# Reshaping an antibody against a CDGSH iron-binding protein

The target was a eukaryotic iron-binding zinc finger CDGSH type domain-containing protein: MESFKDPGQIFAYGAAFASLAYALYTKWQVCSLSAKINHTIQKDNAKVVHSFDMEDLGNNETFCRCWKSKKFPYCDGAHNKHNKETGDNIGPLIIKQKAA

The starting binder was an antibody Fv: VH: EVQLLESGGGLVQPGGSLRLSCAASGFISPVSVLSWVRQAPGKGLEWVSSILVHNGNIYYADSVKGRFTISRDNSKNTLYLQMNSLRAEDTAVYYCARRSRMNPIGGKGTTVWGQGTTVTVSS VL: QAVLTQPASLSASPGASASLTCTLRSGISVGDKSIYWYQQKPGSPPQYLLRYYSDSDKQQGSGVPSRFSGSKDASANAGILLISGLQSEDEADYYCMILHSKRWVFGGGTKLTVL

In silico complex, binder last:
Amino acid sequence: MESFKDPGQIFAYGAAFASLAYALYTKWQVCSLSAKINHTIQKDNAKVVHSFDMEDLGNNETFCRCWKSKKFPYCDGAHNKHNKETGDNIGPLIIKQKAA
Amino acid sequence: EVQLLESGGGLVQPGGSLRLSCAASGFISPVSVLSWVRQAPGKGLEWVSSILVHNGNIYYADSVKGRFTISRDNSKNTLYLQMNSLRAEDTAVYYCARRSRMNPIGGKGTTVWGQGTTVTVSS
Amino acid sequence: QAVLTQPASLSASPGASASLTCTLRSGISVGDKSIYWYQQKPGSPPQYLLRYYSDSDKQQGSGVPSRFSGSKDASANAGILLISGLQSEDEADYYCMILHSKRWVFGGGTKLTVL
């Protein structure tokens, strides 16, 4: 098409542009929402960091890696629901130490 | 803002029993350690027992092991210390304490202490 | 052989600095431990001051003035509580504590007198 003088061609190109713009907007919105891993934990902090002294760890500690545990930073099994809903394969971090 | 209030202290004879309570107001996070610490008259602080909130693991000082039992009622947000076979050397002010096992970046960690309840073991 | 040793008393003048030591027994390295510090005034429960593990891993208690700080002296195998700009309200007993074998271990306490 070398010319846009036909009203039908102008409408067709306008509809194609609007569809593409809507598709790009929709994709951007989905990508922006899915970019965050932490949705709820300590959002008033600039960065969420949890540290433990080695002496404060129990013999078998299980930590959350899905950011959805109600007992964060400990695992409560919320990763199972997350995996079922998203097809992901998140499991906890398990730290064991020999009993003294 | 966690606040702790001990109760249940009193006068008891040697060999007797007493149950201390510690009512917590406010949220006790999973990273908390709940503890009993005692202080004999004119003496320093002595740790008695602890319970880990997230898994219920329990630890005792050797001086009380087998005689004292720490427990927690999550529904009442209350820590208990059942003291059996009491001895004169158990005479002390008993403090309830909560310590965070973890410190977030930019926050200030706290150990929160109760006001204490007095146990006197005397004939 | 106590796990933690603190001097029984220390005196210092208002406006000066006091350095309170908490020495660990042989076999336990101060480098491996977080040192917790508590203040207790007569007739009152203890209050948390701060925790020190390293300059990059430390924590001040809520409302505790910045003139209170922690450090370690590795050559003496000791934790240190430094109180600068001493005020009369700093007169109190000071306890250090470490976690050792899952137990809380307190020092014997230091009575600080501000004269």

Residues are numbered sequentially along each chain. Antibody residues carry a VH or VL label, and unlabelled ones belong to the target.

The site included a loop from Val49 to Phe52, an acidic group of Asp53, Glu55, Asp56 and Glu61, and another loop bearing Pro73 and Tyr74. All structures and binding outcomes described here were computed, not measured.

## 1. VH Arg101Trp and Pro104Val

In CDR-H3, VH Arg101 lay against Phe52 and Asp56, formed a salt bridge with Glu61, and hydrogen-bonded to Tyr74 and the Asp56 backbone. VH Pro104 had no stable contact. The predicted outcome was essentially unchanged affinity, so the starting design remained the incumbent. Tryptophan kept only the packing, which suggested that arginine's polar bonds were replaceable. Valine grazed Val49.

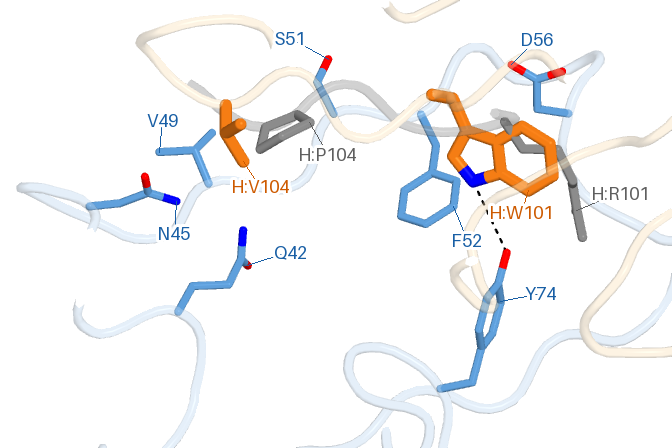
VH Arg101Trp and Pro104Val, with old side chains gray, new ones orange, and target residues including Val49, Phe52 and Asp56 blue. Each close-up shows one of several predicted models, with close polar atoms joined by dashes; a bond that most other predictions lack is treated as absent in the text.

## 2. VH Asn103His

VH Asn103 only brushed Val49 and Ser51. The substitution was predicted to enhance affinity and was kept. Histidine rested against Ser51, and backbone hydrogen bonds joined VH His103 to Ser51 and VH Ile105 to Val49. Closer pairing of the two loops may have outweighed the lost bond between VH His54 and Glu61.

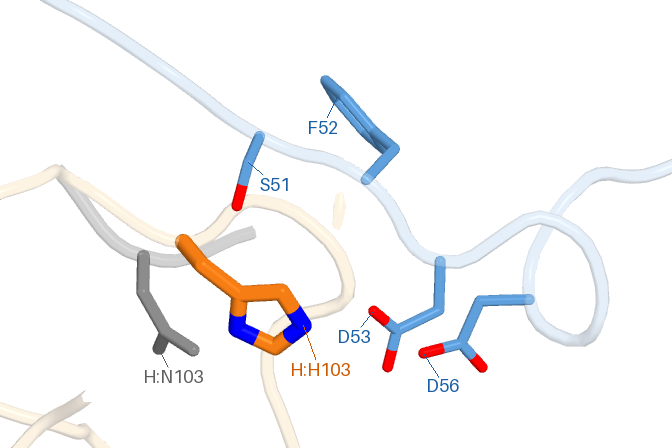
VH Asn103His beside Ser51, Phe52 and Asp53.

## 3. VH Met102Trp

VH Met102 nestled among His50, Phe52 and Pro73. Tryptophan yielded a binder modelled to grip less firmly than the incumbent. It bonded to the Val49 backbone but lost Phe52 and Pro73, while VH Ile105 lost its backbone pairing. The rigid ring probably fitted less well than flexible methionine.

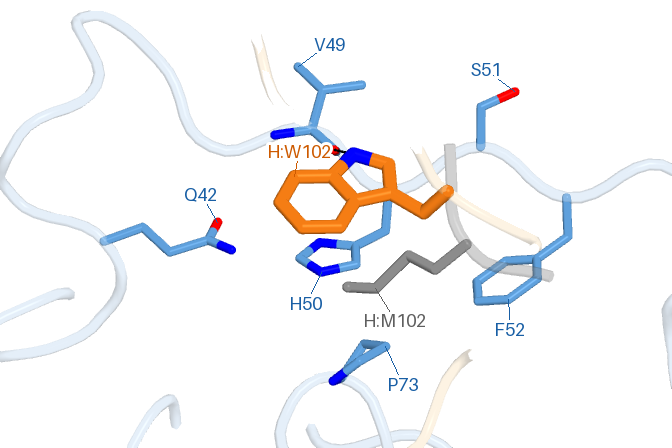
VH Met102Trp among His50, Phe52 and Pro73.

## 4. VL Ser101Gly

In CDR-L3, VL Ser101 hydrogen-bonded to Glu55 through its backbone. Neither design was the clearly better predicted binder, and the incumbent stayed. Glycine made the same bond, which needs no side chain.

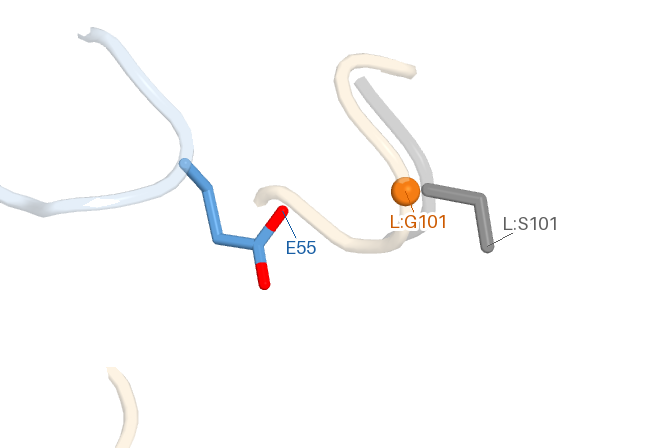
VL Ser101Gly next to Glu55.

## 5. VH Leu52Ile and Arg99Ser

VH Leu52, in CDR-H2, skimmed Asp56, Gly58 and Glu61, while VH Arg99, in CDR-H3, formed a salt bridge with Asp56. The variant performed far worse than the incumbent in the predictions. It could not be placed reliably on the target, so blaming the missing positive charge was only a guess.

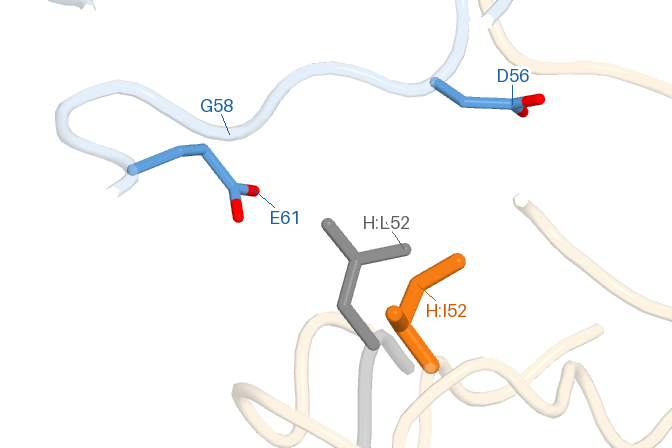
VH Leu52Ile with Asp56, Gly58 and Glu61.

## 6. VH His54Tyr and Arg101Ile

VH His54, in CDR-H2, leaned on Tyr74, and VH Arg101 still engaged Phe52, Asp56, Glu61 and Tyr74. The variant was expected to bind more strongly and became the incumbent. Tyrosine stayed against Tyr74, while isoleucine covered Phe52 and Asp56 without arginine's polar bonds. Nonpolar packing may suit this aromatic patch, although neither substitution was tested alone.

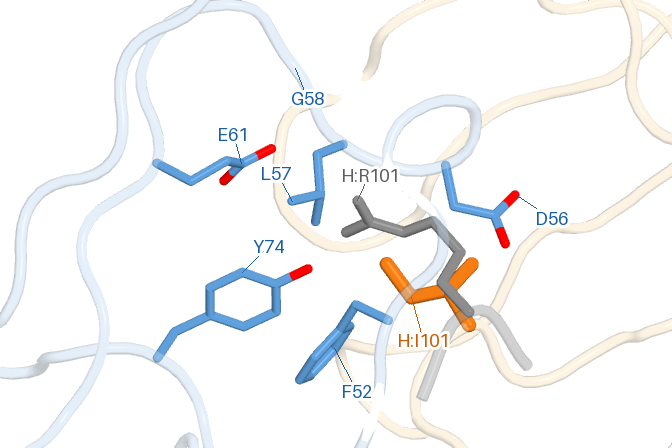
VH Arg101Ile with Phe52, Asp56, Glu61 and Tyr74.

## 7. VH His103Asn

This reversion replaced the histidine that lay against Ser51 and paired with its backbone. The predicted outcome was a large loss of affinity. Asparagine preserved both interactions and even added a hydrogen bond, so the contacts did not explain the drop.

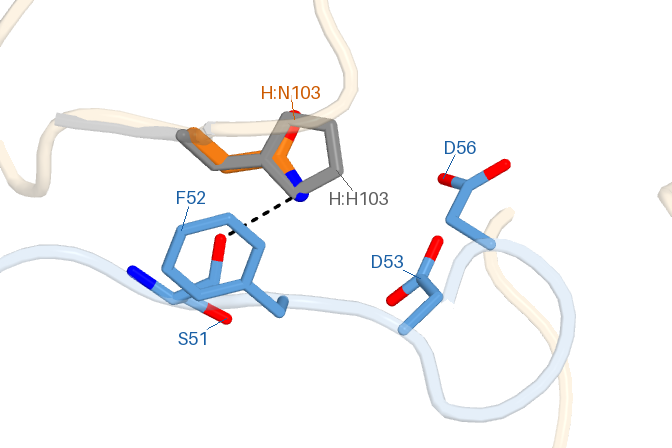
VH His103Asn beside Ser51, Phe52 and Asp53.

## 8. VH Leu52Lys and Arg99Ser

VH Leu52 lightly touched Asp56, the salt-bridge partner of VH Arg99. The pair was predicted to lower affinity sharply. Lysine reached the Asp56 backbone, but serine made no lasting contact and VL Leu99 left Glu55. Both variants carrying VH Arg99Ser had fared badly, implicating the salt bridge without isolating it.

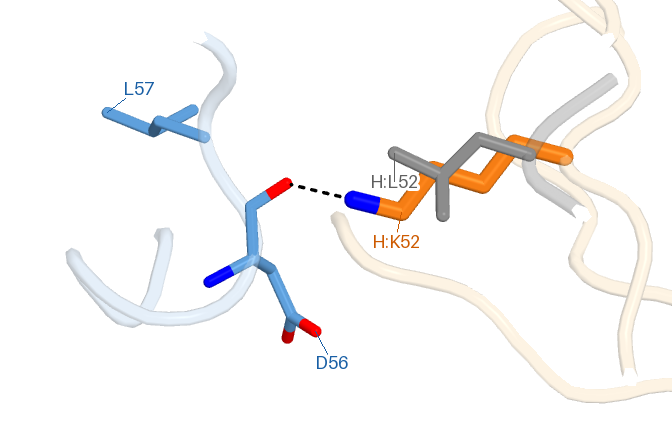
VH Leu52Lys near Asp56 and Leu57.

## 9. VH Leu52Gly, Ser100Asn and Pro104Ile

VH Leu52 grazed Asp56, VH Ser100 had no stable contact, and VH Pro104 brushed Gln42, Val49 and His50. The substitutions yielded a binder modelled to grip more firmly, and all three were kept. Isoleucine settled against Gln42, while the other two made no consistent contact. The added packing may have helped, but so might altered loop flexibility.

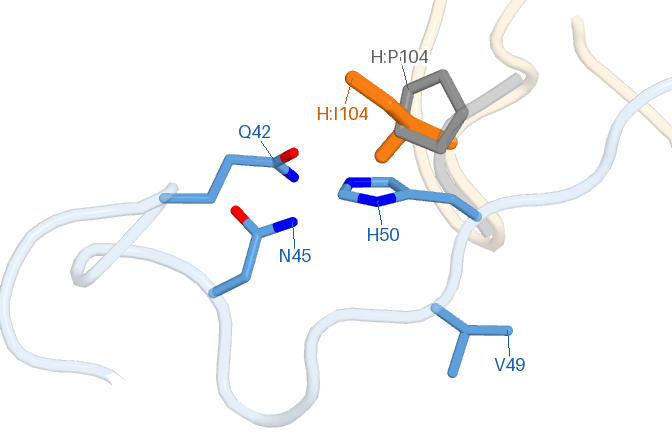
VH Pro104Ile with Gln42, Val49 and His50.

## 10. VH Asn55Asp, VH His103Phe and VL Ser34Met

VH Asn55 hydrogen-bonded to Glu61, VH His103 paired with Ser51, and VL Ser34, in CDR-L1, bonded to Asp53. Of the two designs, the better predicted binder was the incumbent. Phenylalanine retained the Ser51 contacts, but aspartate put a negative charge beside Glu61. Methionine lay against Asp53, which gained a bond to VL Tyr36 but lost its salt bridge with VL Arg51. Poorer charge matching was a plausible cause.

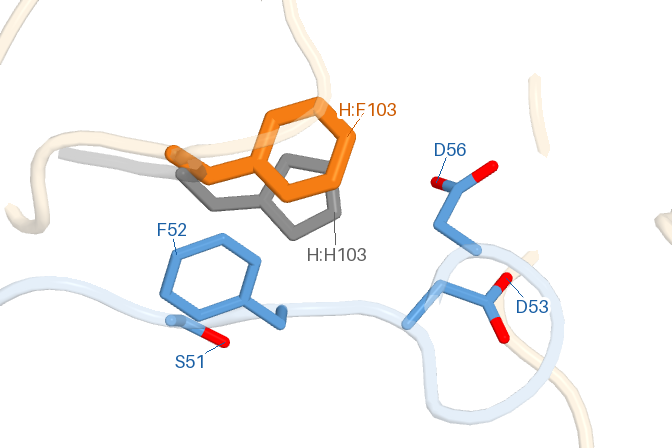
VH His103Phe beside Ser51, Phe52 and Asp53.

## 11. VH Ile101Lys, VL Arg51Lys and VL Asp57Thr

VH Ile101 covered Phe52 and Asp56, the framework residue VL Arg51 formed a salt bridge with Asp53, and VL Asp57 bonded to Ser51. In the predictions, the variant performed far worse than the incumbent. VH Lys101 kept the packing and bonded to Tyr74, but both VL positions disengaged, and CDR-H3 lost contacts with Gln42, Val49 and Ser51. Positive charge alone was apparently insufficient to hold Asp53 in this variant.

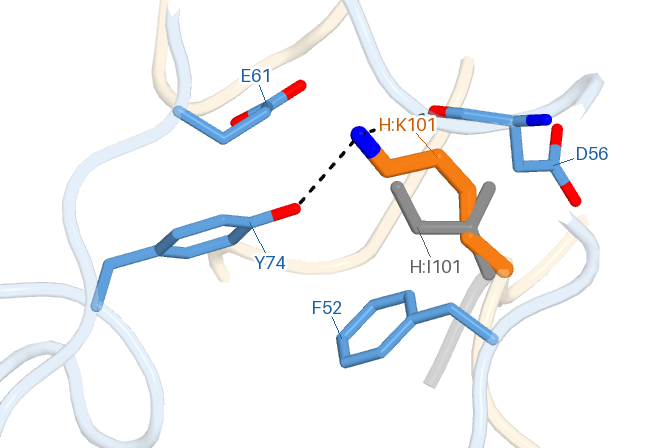
VH Ile101Lys with Phe52, Asp56 and Tyr74.

## 12. VH Pro30Asp

In CDR-H1, VH Pro30 rested on Tyr74. The variant was expected to bind about as strongly and was not adopted. Aspartate also lay against Tyr74, suggesting that this contact did not require proline's ring.

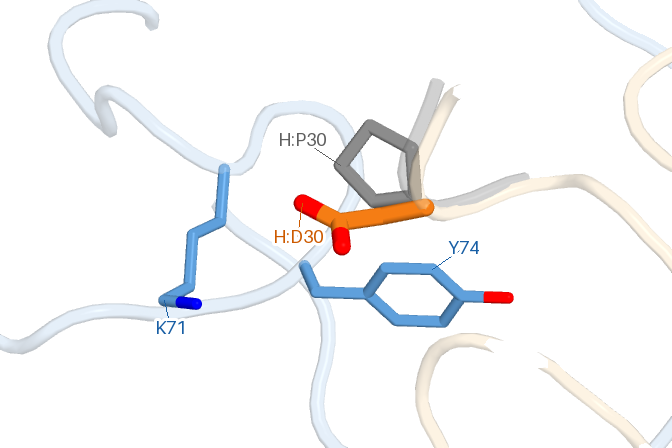
VH Pro30Asp near Lys71 and Tyr74.

## 13. VH Ile104Asn and VL Arg51Leu

VH Ile104 sat against Gln42, and VL Arg51 paired with Asp53. The predicted outcome was a loss of affinity. Asparagine bonded to Gln42 through its backbone, but leucine could not replace the salt bridge, and VH Ile105 came away from Val49. Either loss could have mattered.

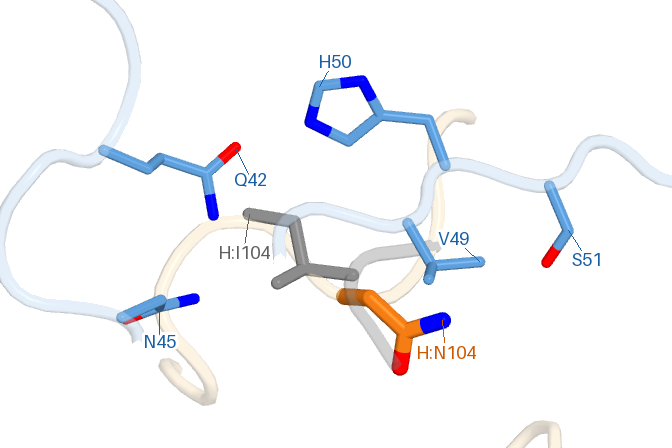
VH Ile104Asn with Gln42, Val49 and Ser51.

## 14. VH Ile104Pro and VL Ser34Thr

VH Ile104 touched Gln42, while VL Ser34 hydrogen-bonded to Asp53. The combination was computed to lower affinity. Proline lay against His50 instead, and threonine kept the Asp53 bond. However, the VL Arg51 salt bridge and the VH Ile105 backbone bond disappeared, so the cost may have come through neighbouring residues.

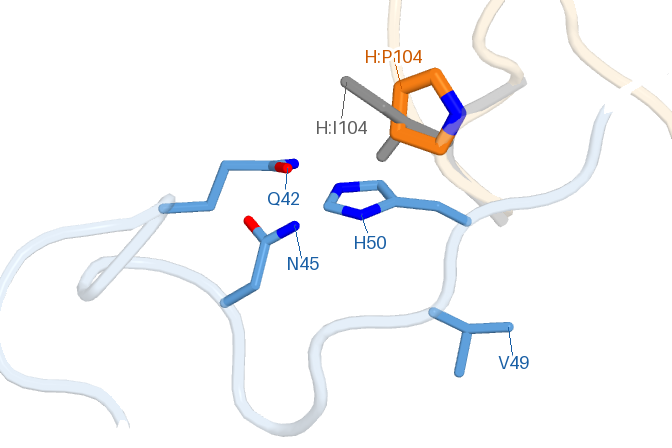
VH Ile104Pro with Gln42, Val49 and His50.

## 15. VH Pro30Leu, Met102Ile and Ile105Val

VH Pro30 touched Tyr74, VH Met102 contacted His50, Phe52 and Pro73, and VH Ile105 held Val49. The resulting binder was modelled to grip less firmly than the incumbent. Leucine shifted to Lys71, while the other positions kept their partners. Their shorter side chains may have fitted less snugly, but no single cause stood out.

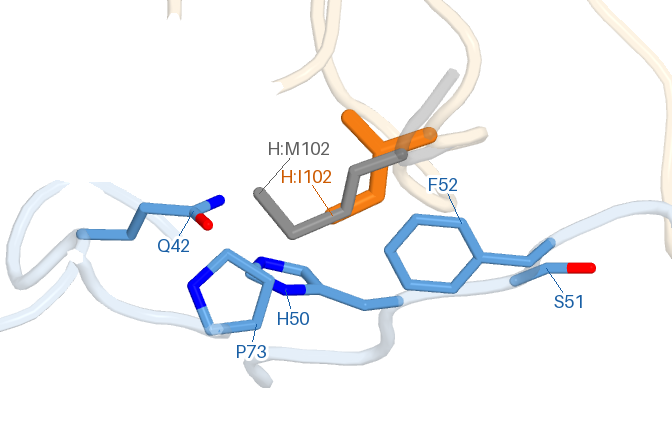
VH Met102Ile among His50, Phe52 and Pro73.

## 16. VH His103Thr

VH His103 lay against Ser51 and bonded to its backbone. Between the incumbent and the variant, the better predicted binder was by far the incumbent. Threonine retained both contacts, leaving the loss unexplained. Histidine's shape and polarity may have supported the loop in a way its replacements did not.

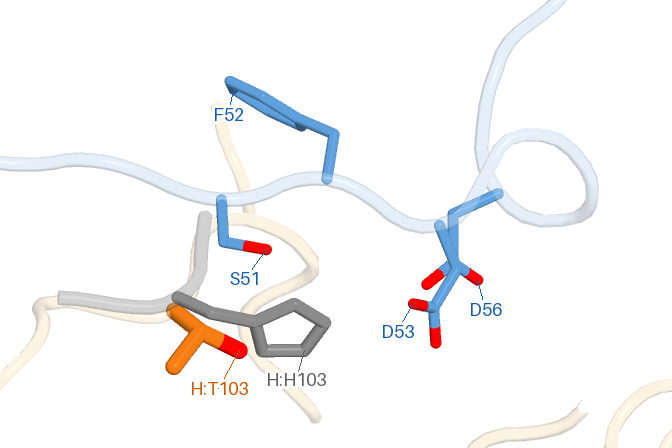
VH His103Thr beside Ser51, Phe52 and Asp53.

## What the target wants from a binder

The best design came from trial 9 and carried VH Leu52Gly, His54Tyr, Ser100Asn, Arg101Ile, Asn103His and Pro104Ile. It was predicted to bind far better than the start, with moderate confidence in the modelled interface.

Its sequence was: VH: EVQLLESGGGLVQPGGSLRLSCAASGFISPVSVLSWVRQAPGKGLEWVSSIGVYNGNIYYADSVKGRFTISRDNSKNTLYLQMNSLRAEDTAVYYCARRNIMHIIGGKGTTVWGQGTTVTVSS VL: QAVLTQPASLSASPGASASLTCTLRSGISVGDKSIYWYQQKPGSPPQYLLRYYSDSDKQQGSGVPSRFSGSKDASANAGILLISGLQSEDEADYYCMILHSKRWVFGGGTKLTVL

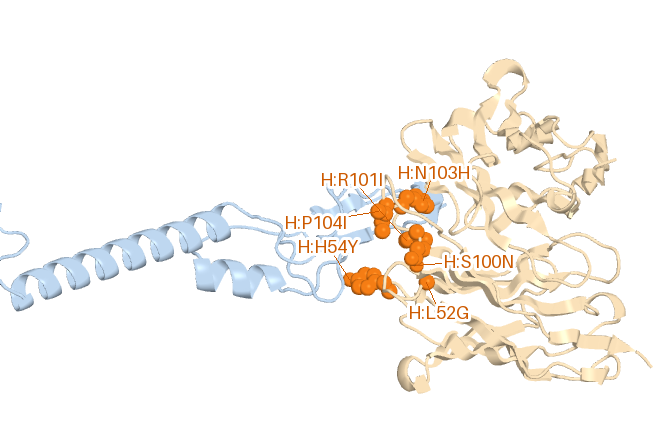
The final complex, with the target pale blue, the binder pale orange, and side chains that differ from the start as orange spheres.

The predictions favored a CDR-H3 that paired its backbone with Val49 and Ser51. The clearest side-chain preferences were histidine over asparagine or threonine at VH 103, and methionine over tryptophan at VH 102. Combined substitutions gave weaker support to nonpolar packing by VH Ile101 on Phe52, VH Ile104 on Gln42, VH Ile105 on Val49 and VH Tyr54 on Tyr74.

Around the acidic residues, the favored designs supplied positive charges or hydrogen-bond donors: VH Arg99 for Asp56, VL Arg51 and VL Ser34 for Asp53, VL Lys33 for Glu55, and VH Asn55 for Glu61. VH Pro30Asp and VL Ser101Gly were tolerated. The predictions argued against removing either arginine, placing an acid beside Glu61 or disturbing the backbone pairing with Val49, although each of these came with other changes.